# Computational notebook: a minibinder for a nucleotidyltransferase domain

The target was a nucleotidyltransferase domain-containing protein from Eubacteriales.

Target sequence: MINWRLKMSLEDVDLEAGILSDLQKLAAKFHLKELIIFGSRADGTASDVSDVDLAVKGYGSPMVRADFEEAVKNLPVLLMFDIVDYDSILVSDVLRKEIDEKGILLYQNTF

Starting binder sequence: PSEIEINKAIMEALAPIIAIYADLFLSAQASGSPDKNGHLHTLKDLVKAYLKAKEGLEEAEEEERRNQ

The structures, contacts and binding effects in these notes all came from computation; none was measured.

## Round 1: L51→R

L51→R was predicted to leave the design a weaker binder, so the parent sequence stayed as it was. Position 51 lies on the binder's helix 2, where L51 had rested against S88, a small helical residue of the target. For R51 the model offered no contacts it could place with confidence. A plausible reason is that a long, charged side chain suited this spot beside a small serine less well than a nonpolar one.

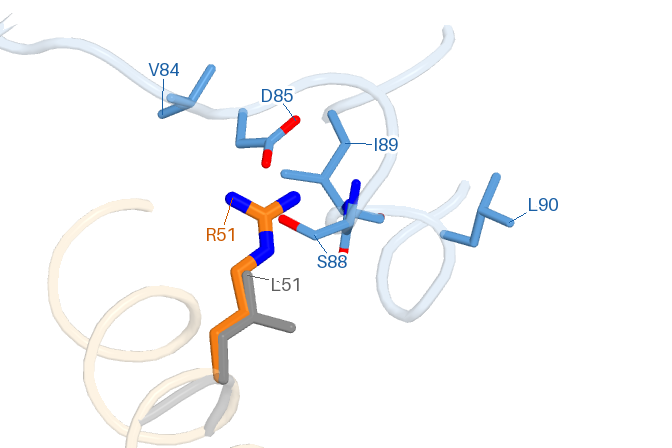
Binder replacement L51→R laid onto the earlier design's pose, with the old side chain in gray, the new one in orange and target residues V84, D85, S88, I89 and L90 in blue. Only one of the repeated predictions is pictured each time, with dashes for its possible hydrogen bonds; a bond that most other predictions lack is treated as absent in the text.

## Round 2: K44→R and Y50→E

K44→R together with Y50→E was predicted to make the binder bind the target better, and both replacements entered the parent sequence. Both positions are on helix 2. K44 had formed salt bridges with the target's D53 and D82 and lain against F38 and L95. R44 kept both salt bridges and added one to D51, though it lost the contacts with F38 and L95. Y50 had touched the target's V91, whereas E50 sat near D93, a like charge. Elsewhere, binder H41 gained a hydrogen bond to D53 and L43 a contact with L95, while V47 lost V91. The extra salt bridge may have helped, but the pair was tested together, so neither replacement could be credited alone.

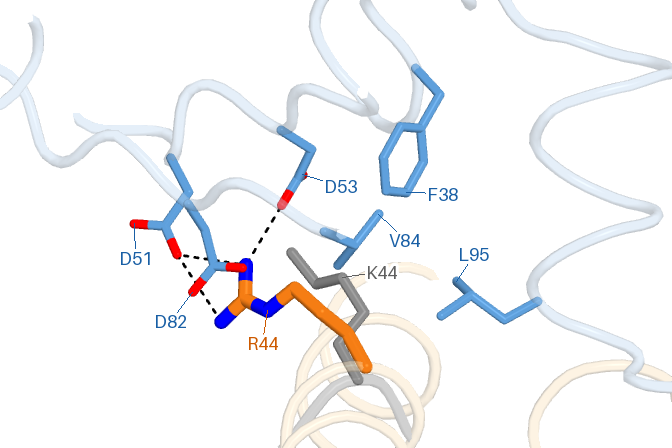
Binder replacement K44→R beside target residues F38, D51, D53, D82, V84 and L95.

## Round 3: Q29→E

Predicted affinity for the target after Q29→E was reduced, and Q29 was kept. This helix 1 residue had made a hydrogen bond to the target's E98. E29 instead placed a negative charge close to that glutamate, while forming a salt bridge with K102 further along the same target helix. Binder L40 also picked up a contact with E98. Repulsion between the two acids probably cost more than the new salt bridge returned.

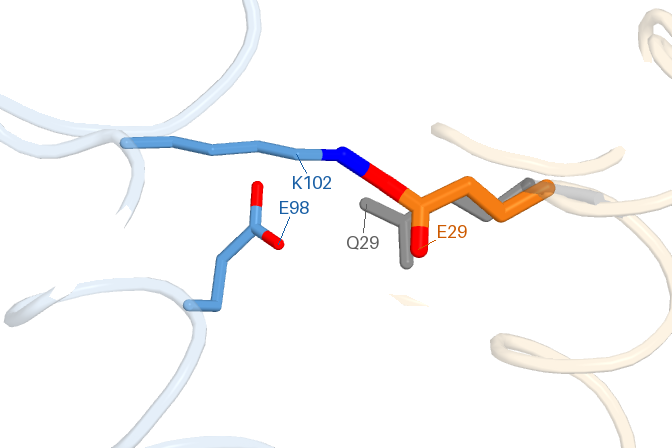
Binder replacement Q29→E beside target residues E98 and K102.

## Round 4: F25→A and Q29→A

With F25→A and Q29→A both in place, the target was predicted to be engaged far worse than by the parent sequence, which was left unchanged. Both residues are on helix 1. F25 had packed against the target's V94 and E98, and Q29 had supplied the hydrogen bond to E98. Neither alanine had a contact the model could place confidently. Alanine offers neither an aromatic ring nor a polar group, so both kinds of contact were probably lost. The round could not divide the damage between the two positions.

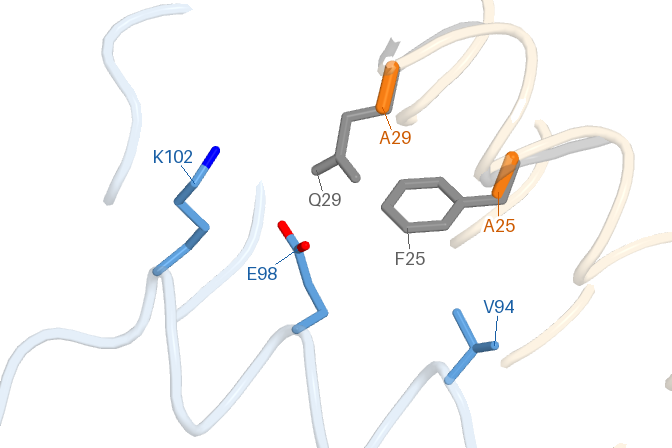
Binder replacements F25→A and Q29→A laid onto the earlier design's pose, beside target residues V94, E98 and K102.

## Round 5: L43→V and K48→R

The binding computed for L43→V with K48→R was much weaker, and neither replacement was kept. On helix 2, L43 had packed against the target's V94 and L95. K48 had formed a salt bridge with D82, a hydrogen bond to the backbone of I83 and a contact with V84. No confident contacts remained for either new residue. Valine is smaller than leucine and may have filled the greasy site less well, but arginine keeps lysine's positive charge, so charge alone did not explain the result. Which replacement did the harm stayed open.

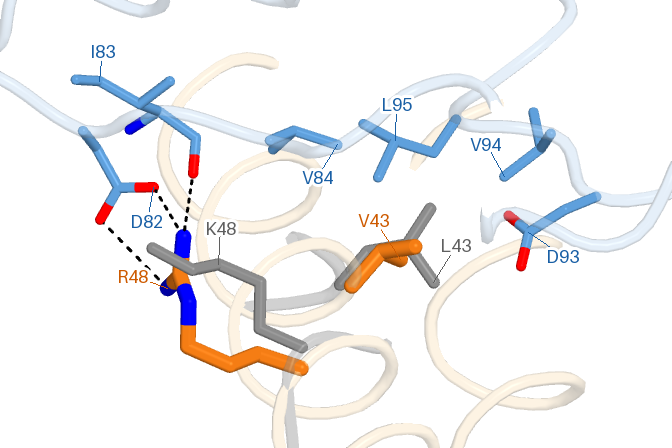
Binder replacements L43→V and K48→R beside target residues D82, I83, V84, D93, V94 and L95.

## Round 6: L40→F

L40→F, within the binding region of the binder, was predicted to disfavor binding strongly, and L40 was retained. This helix 2 leucine had made only light contact with the target's G39, L95 and E98. The model gave no reliable placement for F40. The larger aromatic side chain may simply have been too bulky here, even though the leucine it replaced appeared to touch the target so little.

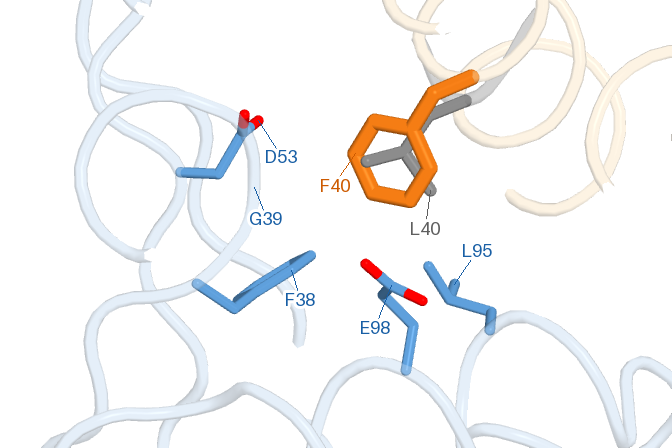
Binder replacement L40→F beside target residues F38, G39, D53, L95 and E98.

## Round 7: E55→M

E55→M was predicted to leave a much weaker binder, so the parent sequence kept E55. Near the end of helix 2, E55 had formed a salt bridge with R65 on a target helix. M55 still lay against R65, but without a charge to pair with it. Losing that attraction is the likeliest reason for the drop: contact with the arginine survived, but the salt bridge did not.

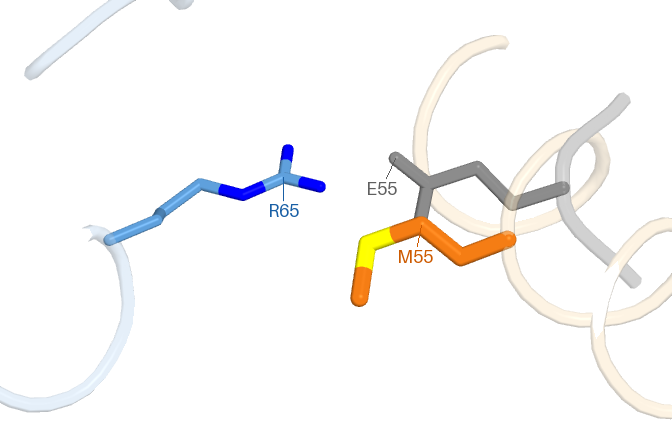
Binder replacement E55→M beside target residue R65.

## Round 8: A22→F

A22→F was predicted to make the binder bind the target far worse, and A22 stayed. On helix 1, A22 had packed against V94 on a target helix. F22 had no confidently modeled contacts. Phenylalanine is nonpolar, as alanine is, but far larger, so lack of room next to V94 is the more likely problem than polarity.

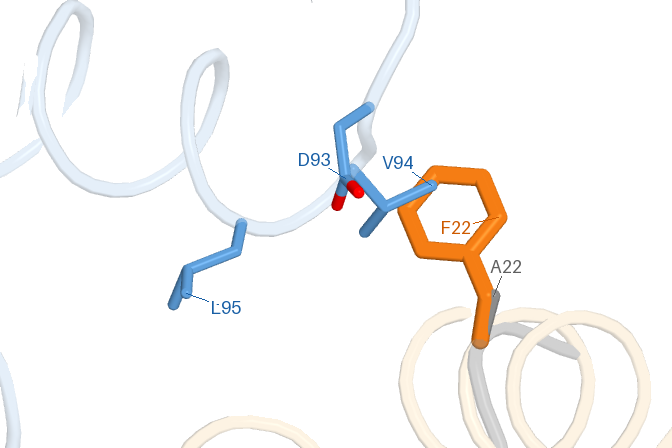
Binder replacement A22→F laid onto the earlier design's pose, beside target residues D93, V94 and L95.

## Round 9: K36→R

Predicted affinity for the target after K36→R was greatly reduced, and the lysine was kept. K36, on helix 2, had formed a salt bridge with the target's D43. R36 carries the same positive charge, yet its contacts could not be modeled with confidence. The recorded contacts do not explain why so conservative a replacement cost so much; they show only that keeping the charge was not enough.

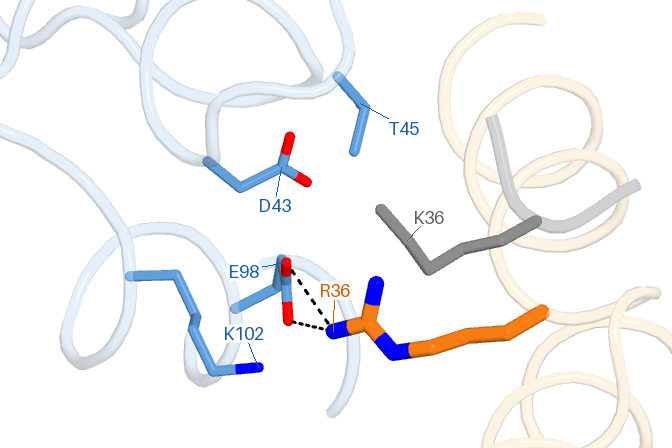
Binder replacement K36→R beside target residues D43, T45, E98 and K102.

## Round 10: F25→W

With F25→W in place, the target was predicted to be engaged far worse than by the parent sequence, which therefore kept F25. The phenylalanine had packed against V94 and E98 on a target helix. W25 is aromatic too, but larger, and the model could not settle its contacts. The added size is a reasonable suspect, since aromatic character was preserved.

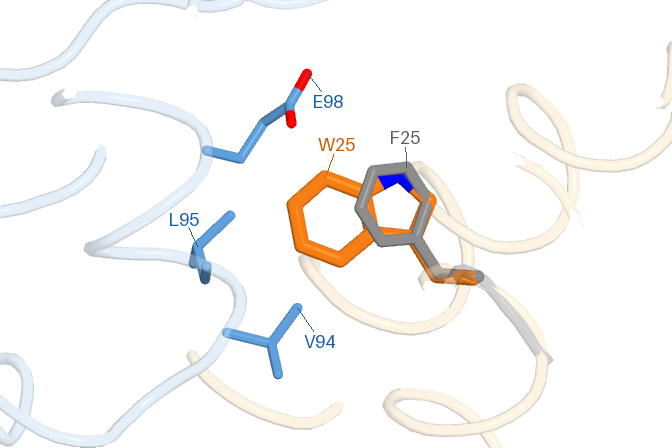
Binder replacement F25→W laid onto the earlier design's pose, beside target residues V94, L95 and E98.

## Round 11: N37→S

The binding computed for N37→S was much weaker, and N37 remained. This helix 2 asparagine had made a hydrogen bond to T45 in a target loop. Serine is also polar, but shorter, and no confident contact was found for S37. It may have been too short to replace the asparagine's bond.

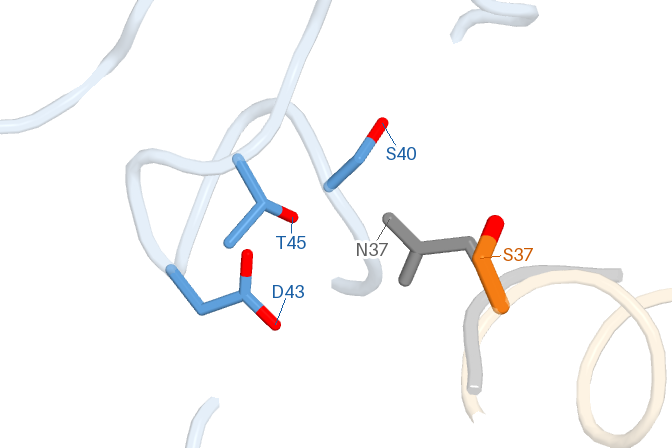
Binder replacement N37→S beside target residues S40, D43 and T45.

## Round 12: D45→Q

D45→Q, within the binding region of the binder, was predicted to disfavor binding, and D45 was kept. D45, on helix 2, had sat close to the target's D82, a like charge. Q45 removed that clash and made a hydrogen bond to D82. Binder L40 gained a contact with E98, and R44 gained contacts with F38 and D53, but H41 lost its hydrogen bond to D53. The local change looked favorable, so the contacts do not readily explain the result; the lost H41 bond is at most a partial clue.

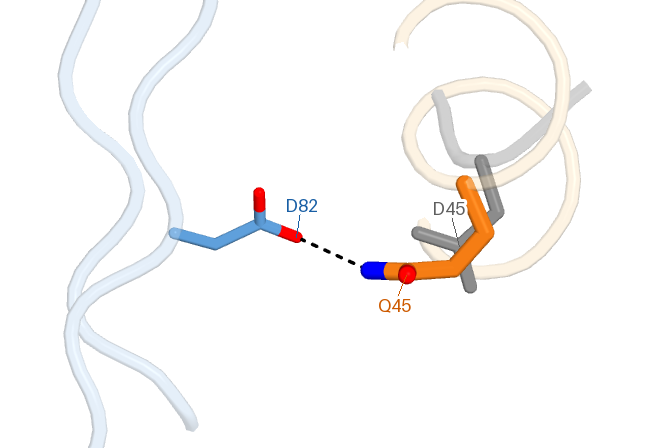
Binder replacement D45→Q beside target residue D82.

## Round 13: L51→A

L51→A was predicted to leave the design a stronger binder, and A51 joined the parent sequence. The much smaller alanine kept the contact with the target's S88 that L51 had made. No other contact changed, so the gain probably came from less bulk at a place where a small nonpolar side chain was sufficient.

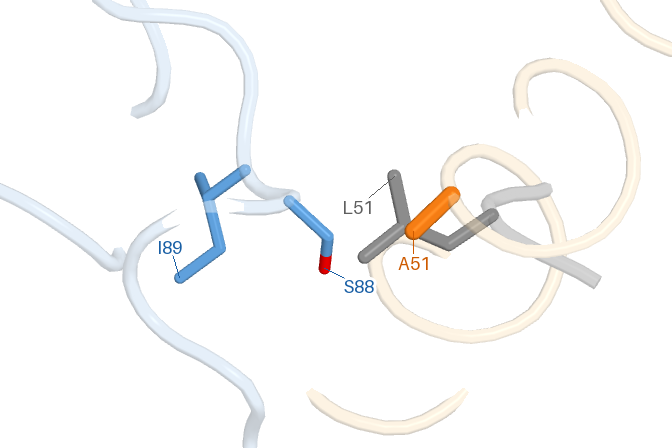
Binder replacement L51→A beside target residues S88 and I89.

## Round 14: L43→K and E50→Y

L43→K together with E50→Y was predicted to make the binder bind the target far worse, and neither was adopted. On helix 2, L43 had packed against V94 and E50 against L90 in a target loop. Neither new residue had confident contacts. A charged lysine was probably a poor substitute for leucine beside nonpolar V94, but with both positions changed, the share due to E50→Y could not be known.

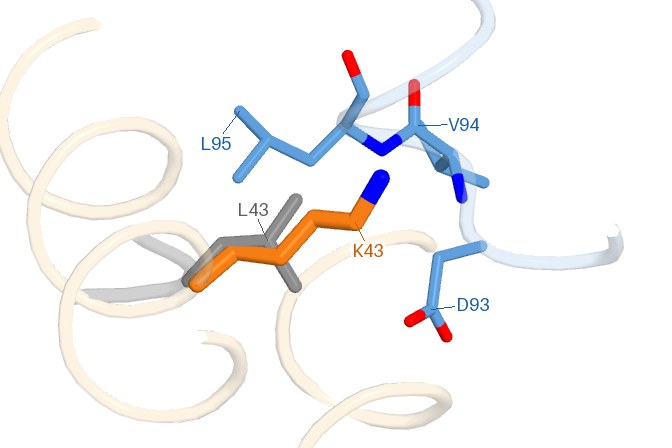
Binder replacement L43→K laid onto the earlier design's pose, beside target residues D93, V94 and L95.

## Round 15: R44→K

Predicted affinity for the target after R44→K was reduced, so R44 stayed. R44 had formed salt bridges with D51, D53 and D82. K44 kept those to D53 and D82 and touched F38, V84 and L95, but lost the one to D51. Binder H41 also lost its contacts with D51 and D53. The missing salt bridge may explain the drop, and this time the position was tested alone.

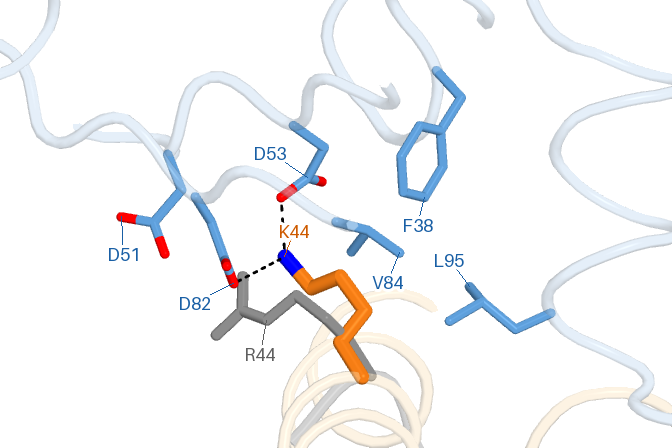
Binder replacement R44→K beside target residues F38, D51, D53, D82, V84 and L95.

## Round 16: A22→G

With A22→G in place, the target was predicted to be engaged better than by the parent sequence, which took up G22. On helix 1, A22 had packed against V94; G22 made only slight contact with it. Meanwhile binder I18, also on helix 1, gained contacts with V91 and S92 in a target loop. Removing the side chain may have made room for that exchange.

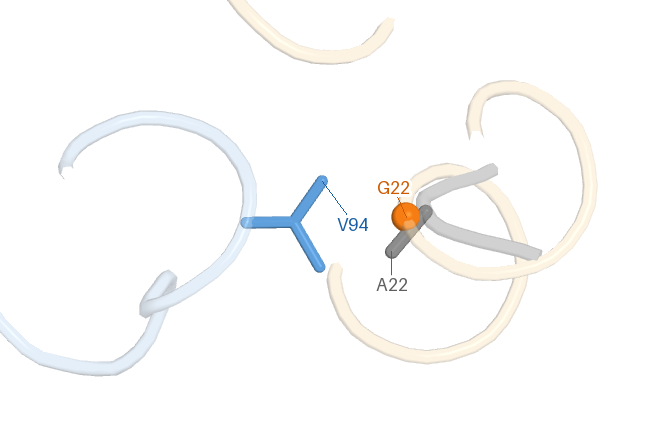
Binder replacement A22→G beside target residue V94.

## Round 17: A51→K

The binding computed for A51→K was much weaker, and A51 was retained. The alanine had rested against the target's S88, while K51 had no contacts the model could place with confidence. Lysine is both longer and charged, and either property may have been unwelcome at this tight spot.

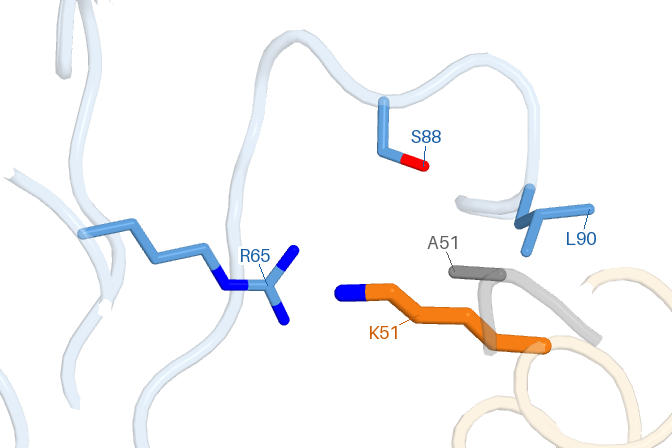
Binder replacement A51→K beside target residues R65, S88 and L90.

## Round 18: A51→Q

A51→Q, within the binding region of the binder, was predicted to disfavor binding, and A51 again stayed. Q51 kept the contact with S88, and its side chain added hydrogen bonds to the backbone of the target's D85 and S88. Those additions did not bring a predicted gain. The cost of fitting a larger, polar side chain may have outweighed them.

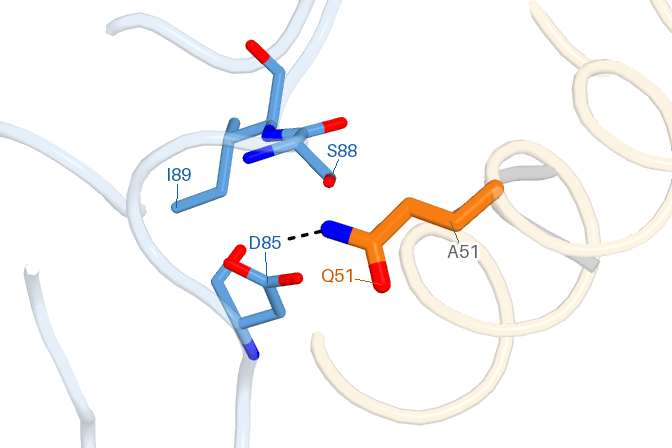
Binder replacement A51→Q beside target residues D85, S88 and I89.

## Round 19: L40→Q

L40→Q was predicted to leave a much weaker binder, and L40 was kept. In this parent sequence, L40 packed against F38 in a target loop. Q40 had no confident contacts. Glutamine is polar where leucine is nonpolar, which probably suited the aromatic neighbor less well.

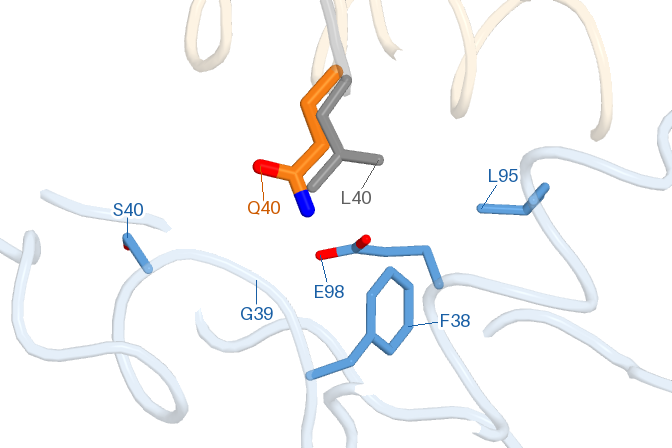
Binder replacement L40→Q laid onto the earlier design's pose, beside target residues F38, G39, S40, L95 and E98.

## Final sequence

The last parent sequence was the overall best, with a large predicted improvement over the start. It carried K44→R, Y50→E, L51→A and A22→G.

Final binder sequence: PSEIEINKAIMEALAPIIAIYGDLFLSAQASGSPDKNGHLHTLRDLVKAEAKAKEGLEEAEEEERRNQ

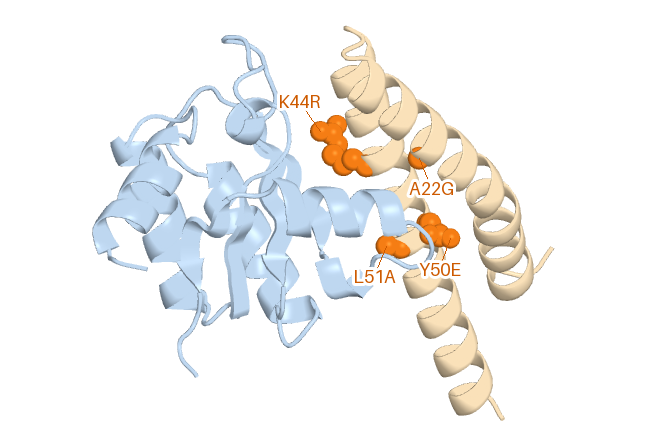
The whole final complex, with the target in pale blue, the binder in pale orange and the side chains that differ from the start as orange spheres.

## What this target favors in a binder

The predictions favored a positively charged center on helix 2 facing the target's acidic D51, D53 and D82. Arginine did better than lysine at position 44 when tested alone. Charge was not the whole story, however: K36, opposite D43, did not tolerate arginine, and K48 fared badly as arginine in a paired test. E55 was best left acidic to meet R65.

Around V94 and L95, the predictions favored nonpolar side chains of particular sizes. F25 should stay phenylalanine, since tryptophan was much worse. L40 tolerated neither a larger aromatic nor a polar replacement. L43 probably should stay leucine, though both of its replacements were tested alongside another. Position 22 favored very little bulk, with glycine ahead of alanine and phenylalanine far behind.

Beside S88, position 51 favored small, uncharged alanine; leucine, glutamine, lysine and arginine all looked inferior, even when glutamine added hydrogen bonds. Neutral, polar Q29 suited E98 better than an acid did, and N37 suited T45 better than shorter serine. D45 was best left alone despite its acidic neighbor D82, for reasons the contacts do not show. The role of E50 remains unsettled, because it was changed only in company.